An aspartate on a target helix, next to a leucine, a methionine and a long loop with exposed backbone, is the most distinctive residue of this site. The target is a bacterial DUF2750 domain-containing protein, and the binder is an 87-residue minibinder. Every structure and binding effect described here is a computed estimate, plausible but never measured.

Target sequence: MGMEPGRYRPLMSQSGSQAAAFFRDVVVHRKVWTVRDSAGYPAPLTSDGRRSMPFWSSLSRAKKIIGTVAAYSGFEPVEIPLDVWLGKWLPDLSEDETLIGVNWSGARAVGWDLEVQQVIARISAVGGA

Starting binder sequence: EEEEGRELTEEEVREILRAIDAAEDGELLAVWRRADAILRRRIISWEGWRRVRRRFLRRADRVIERAREAGDEERASELEAAAGPLR

Predicted complex (target, then binder):
Amino acid sequence: MGMEPGRYRPLMSQSGSQAAAFFRDVVVHRKVWTVRDSAGYPAPLTSDGRRSMPFWSSLSRAKKIIGTVAAYSGFEPVEIPLDVWLGKWLPDLSEDETLIGVNWSGARAVGWDLEVQQVIARISAVGGA
Amino acid sequence: EEEEGRELTEEEVREILRAIDAAEDGELLAVWRRADAILRRRIISWEGWRRVRRRFLRRADRVIERAREAGDEERASELEAAAGPLR
Repeated sequence: MGMEPGRYRPLMSQSGSQAAAFFRDVVVHRKVWTVRDSAGYPAPLTSDGRRSMPFWSSLSRAKKIIGTVAAYSGFEPVEIPLDVWLGKWLPDLSEDETLIGVNWSGARAVGWDLEVQQVIARISAVGGA
Repeated sequence: EEEEGRELTEEEVREILRAIDAAEDGELLAVWRRADAILRRRIISWEGWRRVRRRFLRRADRVIERAREAGDEERASELEAAAGPLR
């Protein structure tokens, strides 16, 4: 259960590995992806009872969800420049108490859901936006 | 026909909003519980969720206030339990 510092790399779940990839790749590529349809951007309920809007670090990740998860089959991918995401999207989502889903994957399209401030902190730690 | 997990249509969101608007003070919690059950199974857009959340909270706050003024602490407490996590 506990880990000793410096002796062993932390074991990450698949969701944790996908989240790490999100932050690494977003800083490098300077963009994020989400999905939308005529009703707008999805904000499904998480297991914790909070709403979360999904974002992906690549078009292919977003397309995989659209192509493999029935609930998402009617959506289209949307590219957002990183500076627009940080300066406009994240403040709006924080105001609405909406979490940020990062690189959701798998048959149920789930993963880590973070507060906006956690997202900002992680992007700053990786390389500064 | 609607499938579980399918995104709520704009009409379905409007139906939820109308039910919240039409509820009398004593009905509001039951109306909300029915809407909440749907929202747990279906995707709602961020825009749709914002409307539903705001509408319920506005109604709930007023009903809670009226309930407390009338000494109905049970109604106030039950609505606070539903509304608090949404604030």

That aspartate is target D96, which meets binder W46, R50 and R54 in the starting model, while binder residues 43 to 47 follow the target loop around A39 to A43. Each variant is compared with the parent sequence, meaning the best design up to that point.

E10->P changes a glutamate in binder helix 1 that grazes target S38 and A39. Predicted binding resembles that of the parent sequence, which stays in place. The proline only brushes A39, and binder W46 picks up a contact with target T98, apparently to little effect.

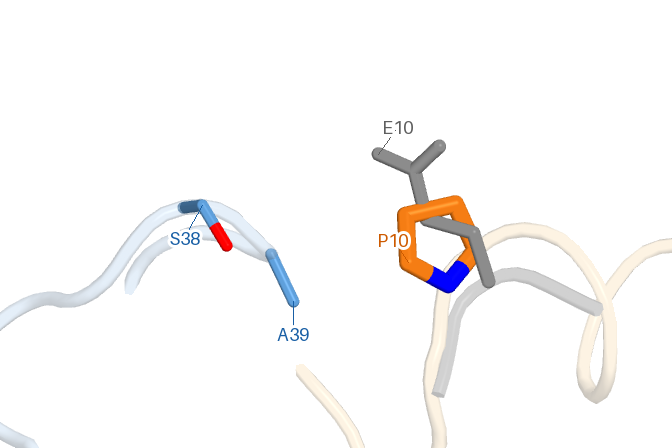
E10->P beside target S38 and A39, with the old side chain gray, the new one orange and target residues blue. Here and below, any dashes link polar atoms that lie close in one sampled model; only those that persist from model to model count as bonds in the text.

L39->Y and R40->I alter binder helix 2, where L39 makes a backbone hydrogen bond to target R51 and R40 rests on target L45. The predicted verdict is unfavorable, and both are dropped. The variant has no reliable placement on the target, so the loss cannot be traced to either mutation.

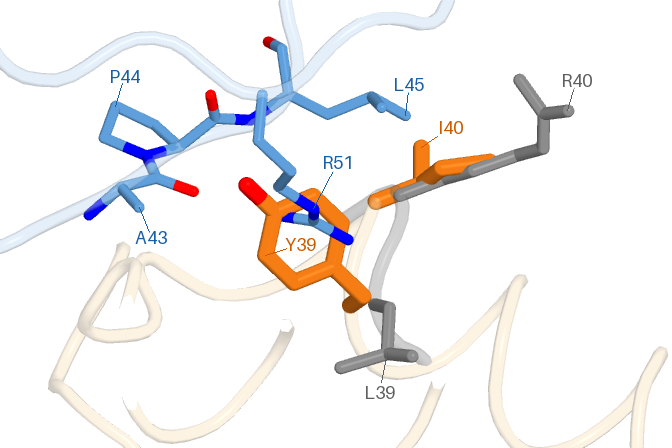
L39->Y and R40->I laid onto the parent pose, with target A43, P44, L45 and R51.

E10->P returns together with I43->L, in a binder loop where the isoleucine lies against target P42 and Y72. The pair enhances predicted affinity and becomes the parent sequence. L43 touches target P42, P44 and F75, while P10 has no stable contact. Binder W46 gains packing and a hydrogen bond with target T98, and binder E7 leaves F75. Since E10->P alone is neutral, the gain seems to need the leucine, with or without help from the proline. Its different branching may suit these ring-shaped side chains.

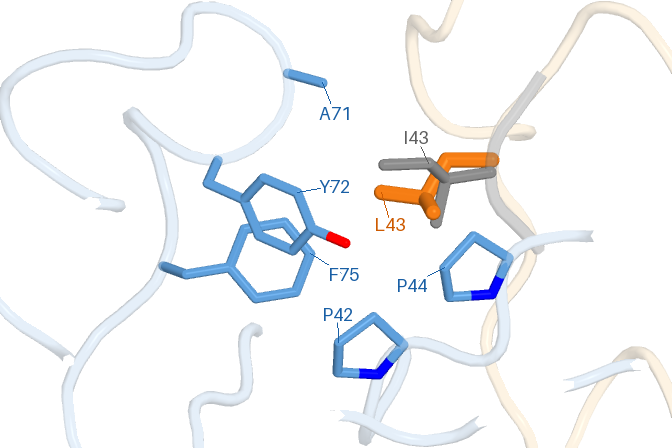
I43->L among target P42, P44, A71, Y72 and F75.

E7->P replaces a binder loop glutamate that sits near the like charge of target D37. In terms of modelled binding, it is a large improvement and is carried forward. P7 settles against target F75, binder P10 now reaches target A39, and binder L43 adds target Y72. Relief of charge repulsion, a nonpolar contact and a stiffer loop could all contribute.

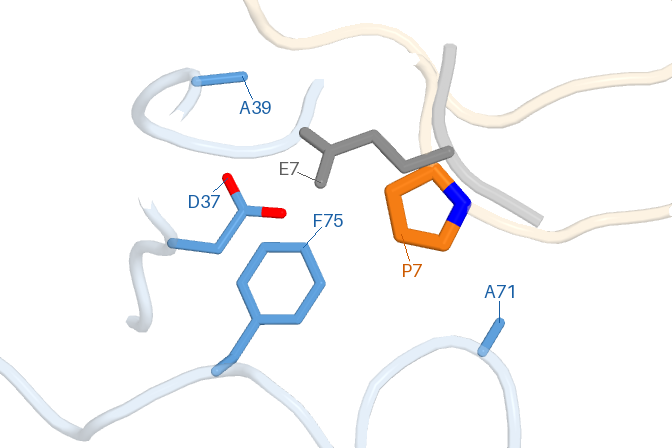
E7->P with target D37, A39, A71 and F75.

I44->E and E47->V change two binder residues that hydrogen bond to the target backbone, I44 through its own backbone to A43, and E47 to Y41. This variant is expected to bind far less strongly and is discarded. No dependable pose emerges. Valine cannot form a side-chain hydrogen bond, and a charge at 44 may be unwelcome, but the two effects cannot be separated.

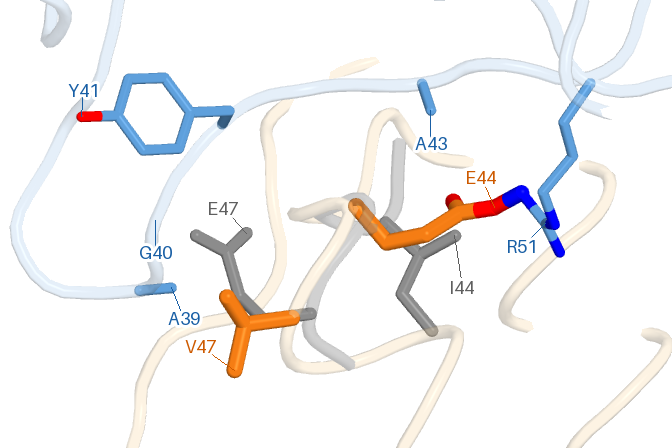
I44->E and E47->V with target G40, Y41, A43 and R51.

W46->R removes the helix 3 tryptophan that lies against target M53, D92, L93, D96 and T98 and hydrogen bonds to D96 and T98. Computed binding trails far behind that of the parent sequence, so W46 stays. The arginine keeps the backbone bond to target Y41 and forms salt bridges with D92 and D96, but loses M53 and T98. Charge pairing apparently cannot replace a broad ring that fills a partly nonpolar pocket.

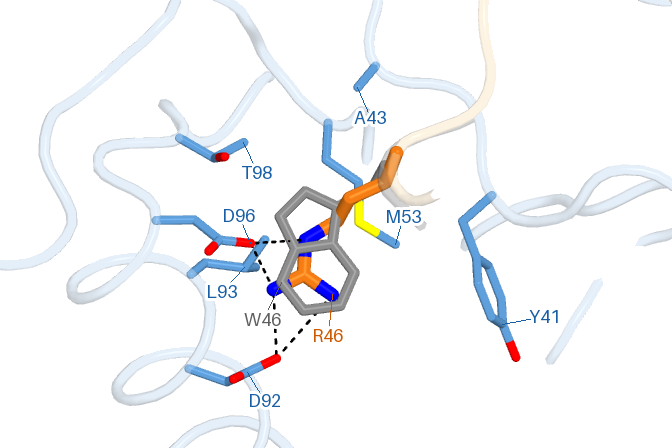
W46->R among target Y41, M53, D92, L93, D96 and T98.

L8->P and S45->F affect two binder loops. L8 skims target A39, whereas S45 hydrogen bonds to the A39 backbone and nestles against A39 and G40. The predicted verdict is strongly unfavorable, and neither is kept. With the pose uncertain, crowding by phenylalanine and backbone strain from proline both remain possible causes.

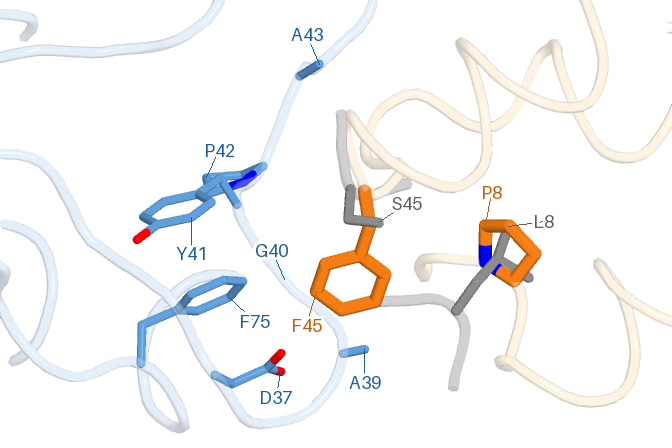
L8->P and S45->F with target D37, A39, G40 and F75.

G5->E and R87->D lie near opposite ends of the binder chain, where the old residues make glancing contact with target A71 and E97, respectively. The pair sharply reduces predicted affinity and is set aside. Neither new residue holds a contact, and binder W46 loses its hydrogen bond to target D96. Added negative charge may be unfavorable near an acidic site, but the contacts do not explain so large a drop.

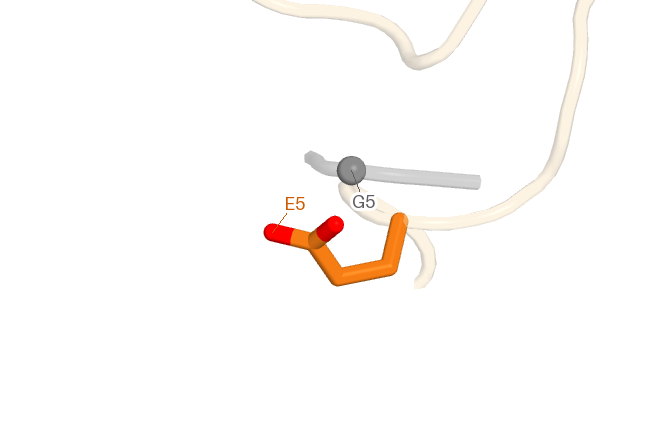
G5->E with the old binder laid onto the new pose, and no target residue near enough to draw.

P10->E and L39->F replace a binder proline resting on target A39 and a leucine that now only grazes target R51. For predicted binding this is a step backward, and the parent sequence stands. E10 merely brushes A39, and F39 stays marginal to R51. Lost proline packing or extra bulk at 39 could be responsible.

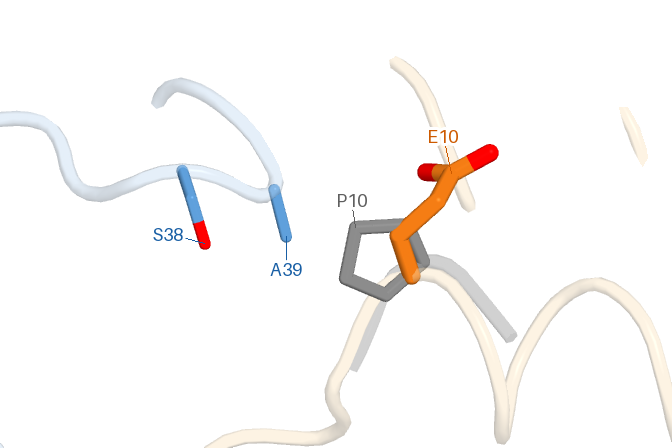
P10->E beside target S38 and A39.

S45->Y puts a large ring in place of the binder serine tucked against target A39 and G40. The variant is predicted to bind about as strongly, and serine is retained. Y45 hydrogen bonds to target D37 and touches D37, A39, G40 and F75. Binder L43 gains a backbone bond to target R51, and binder R53 reaches target D96 and E97. However, binder P7, P10 and L43 lose target F75, A39 and P44, respectively, so gains and losses plausibly cancel.

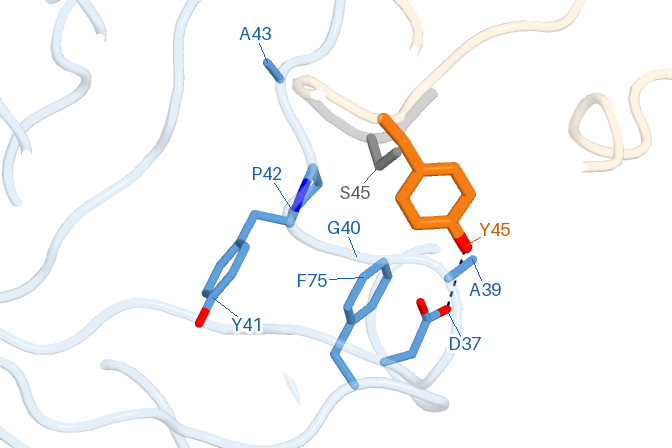
S45->Y with target D37, A39, G40 and F75.

S45->Y is next combined with R50->Y, which removes a binder arginine that leans on target D96 and forms a salt bridge with it. Modelled binding falls far short of the parent sequence, and the pair is rejected. The binder has no trustworthy pose. Because S45->Y alone is tolerated, the missing salt bridge is a reasonable suspect, although the two tyrosines may be harmful only in combination.

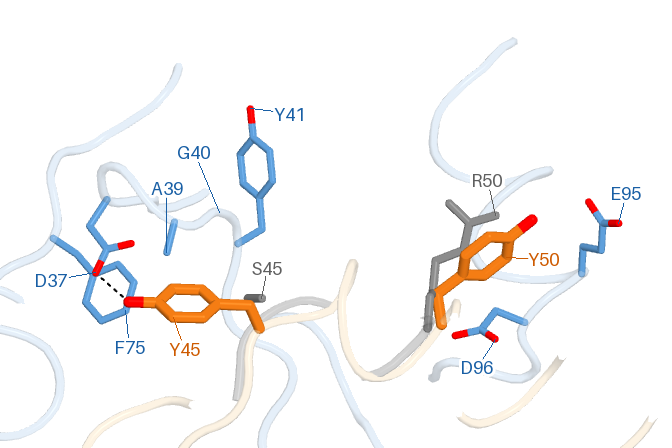
S45->Y and R50->Y with target D37, A39, G40, E95 and D96.

P10->M and L39->Y again change the binder proline on target A39 and the leucine near target R51. The computed verdict is heavily unfavorable, so neither is adopted. The model cannot place this variant with confidence. Every variant with an aromatic residue at 39 fares worse, which suggests a poor fit there, but each also carries a second mutation.

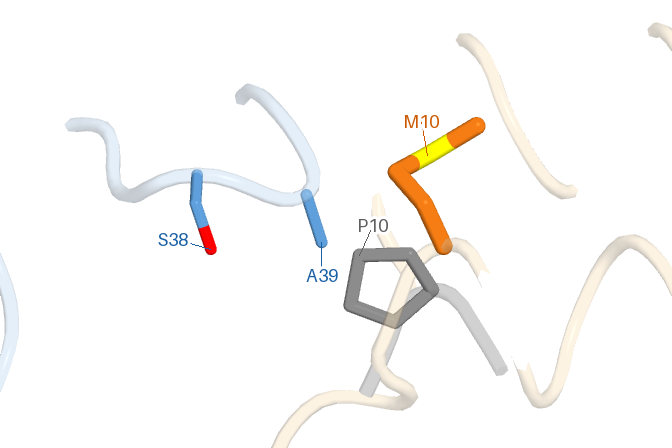
P10->M beside target S38 and A39.

I44->M changes the binder loop residue whose backbone pairs with that of target A43. The mutation enhances predicted affinity and joins the parent sequence. M44 preserves the backbone bond and also lies against target R51. A longer, unbranched side chain probably reaches the nonpolar stem of that arginine more easily.

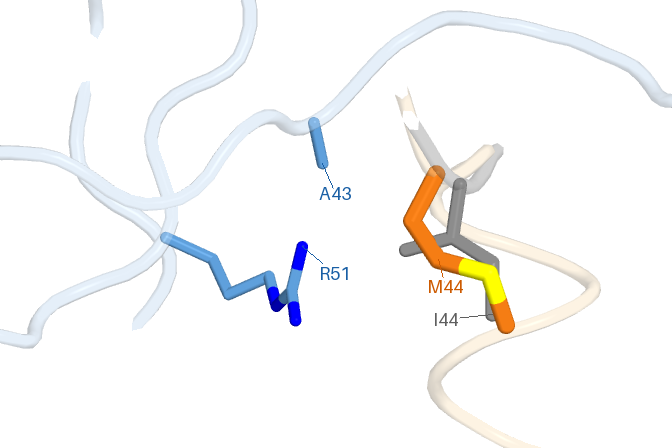
I44->M with target A43 and R51.

W46->R is tried on this new parent sequence, where the binder tryptophan touches target A43 as well as its earlier partners. In predicted binding it is a long step backward, and tryptophan is kept. This time no credible pose is found, consistent with the ring anchoring the interface in both backgrounds.

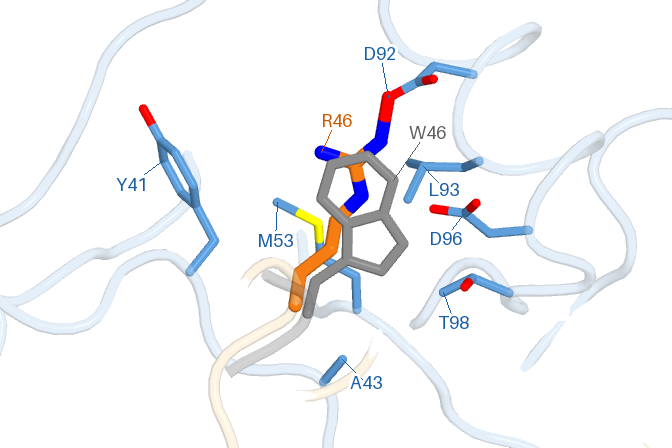
W46->R among target A43, M53, D92, L93, D96 and T98.

S45->W and R50->K replace the binder serine on target A39 and G40 and the arginine paired with target D96. The variant is expected to bind much less strongly and goes no further. Its placement is unresolved. Lysine keeps the charge but has less reach and fewer hydrogen bond donors, and tryptophan may not fit where tyrosine does, so either could matter.

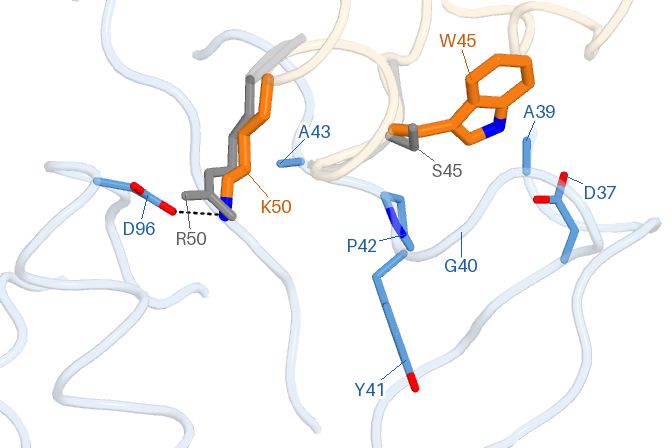
S45->W and R50->K with target D37, A39, G40 and D96.

L43->P and W49->R change the binder leucine that covers target P42, P44, A71, Y72 and F75 and the tryptophan lying on target R51. Predicted binding is far below that of the parent sequence, which is unchanged. There is no firm pose to interpret. Proline could distort the loop and uncover the nonpolar patch, while arginine would face a like charge at R51.

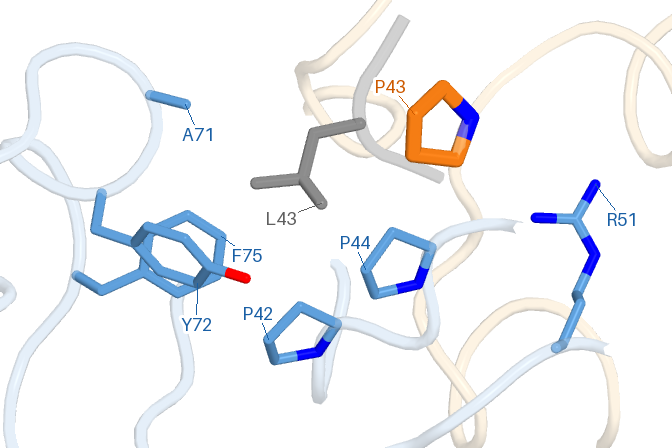
L43->P among target P42, P44, R51, A71, Y72 and F75.

R40->K shortens the basic side chain in binder helix 2 that rests on target L45. The predicted verdict is neutral, and arginine stays. K40 touches L45 too, suggesting that the hydrocarbon stem of either residue serves.

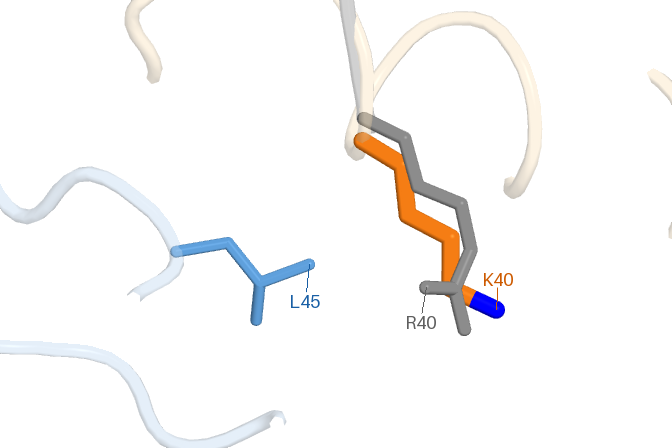
R40->K beside target L45.

The best design overall carries E7->P, E10->P, I43->L and I44->M. It is predicted to bind far better than the starting binder, and its interface is modelled with confidence.

Best binder sequence: EEEEGRPLTPEEVREILRAIDAAEDGELLAVWRRADAILRRRLMSWEGWRRVRRRFLRRADRVIERAREAGDEERASELEAAAGPLR

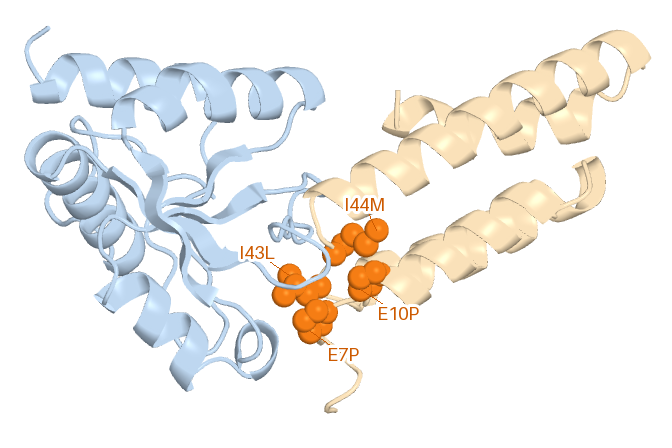
The whole final complex, with the target pale blue, the binder pale orange and side chains that differ from the start as orange spheres.

The predictions favor an interface carried by binder residues 43 to 47 and supported by helix 3. Tryptophan at 46 is the clearest preference, since it both packs against target M53 and L93 and hydrogen bonds to D96 and T98. Leucine at 43 suits the nonpolar patch of target P42, P44, Y72 and F75, and methionine at 44 adds packing on target R51 to its backbone bond with A43. Position 45 accepts serine or tyrosine, and position 40 arginine or lysine. At the edge, proline at 7 is strongly favored over a glutamate near target D37, while proline at 10 rests on target S38 and A39 without a demonstrated benefit of its own.

The models also support keeping binder E47 on the target Y41 backbone, W49 on target R51 and R50 paired with target D96, although these positions are changed only in pairs. They argue against exchanging the ring of W46 for arginine, however complementary the charge looks. With less certainty about the individual cause, they also disfavor aromatic residues at binder position 39, proline at 8 or 43, and added acidic residues around this already acidic site.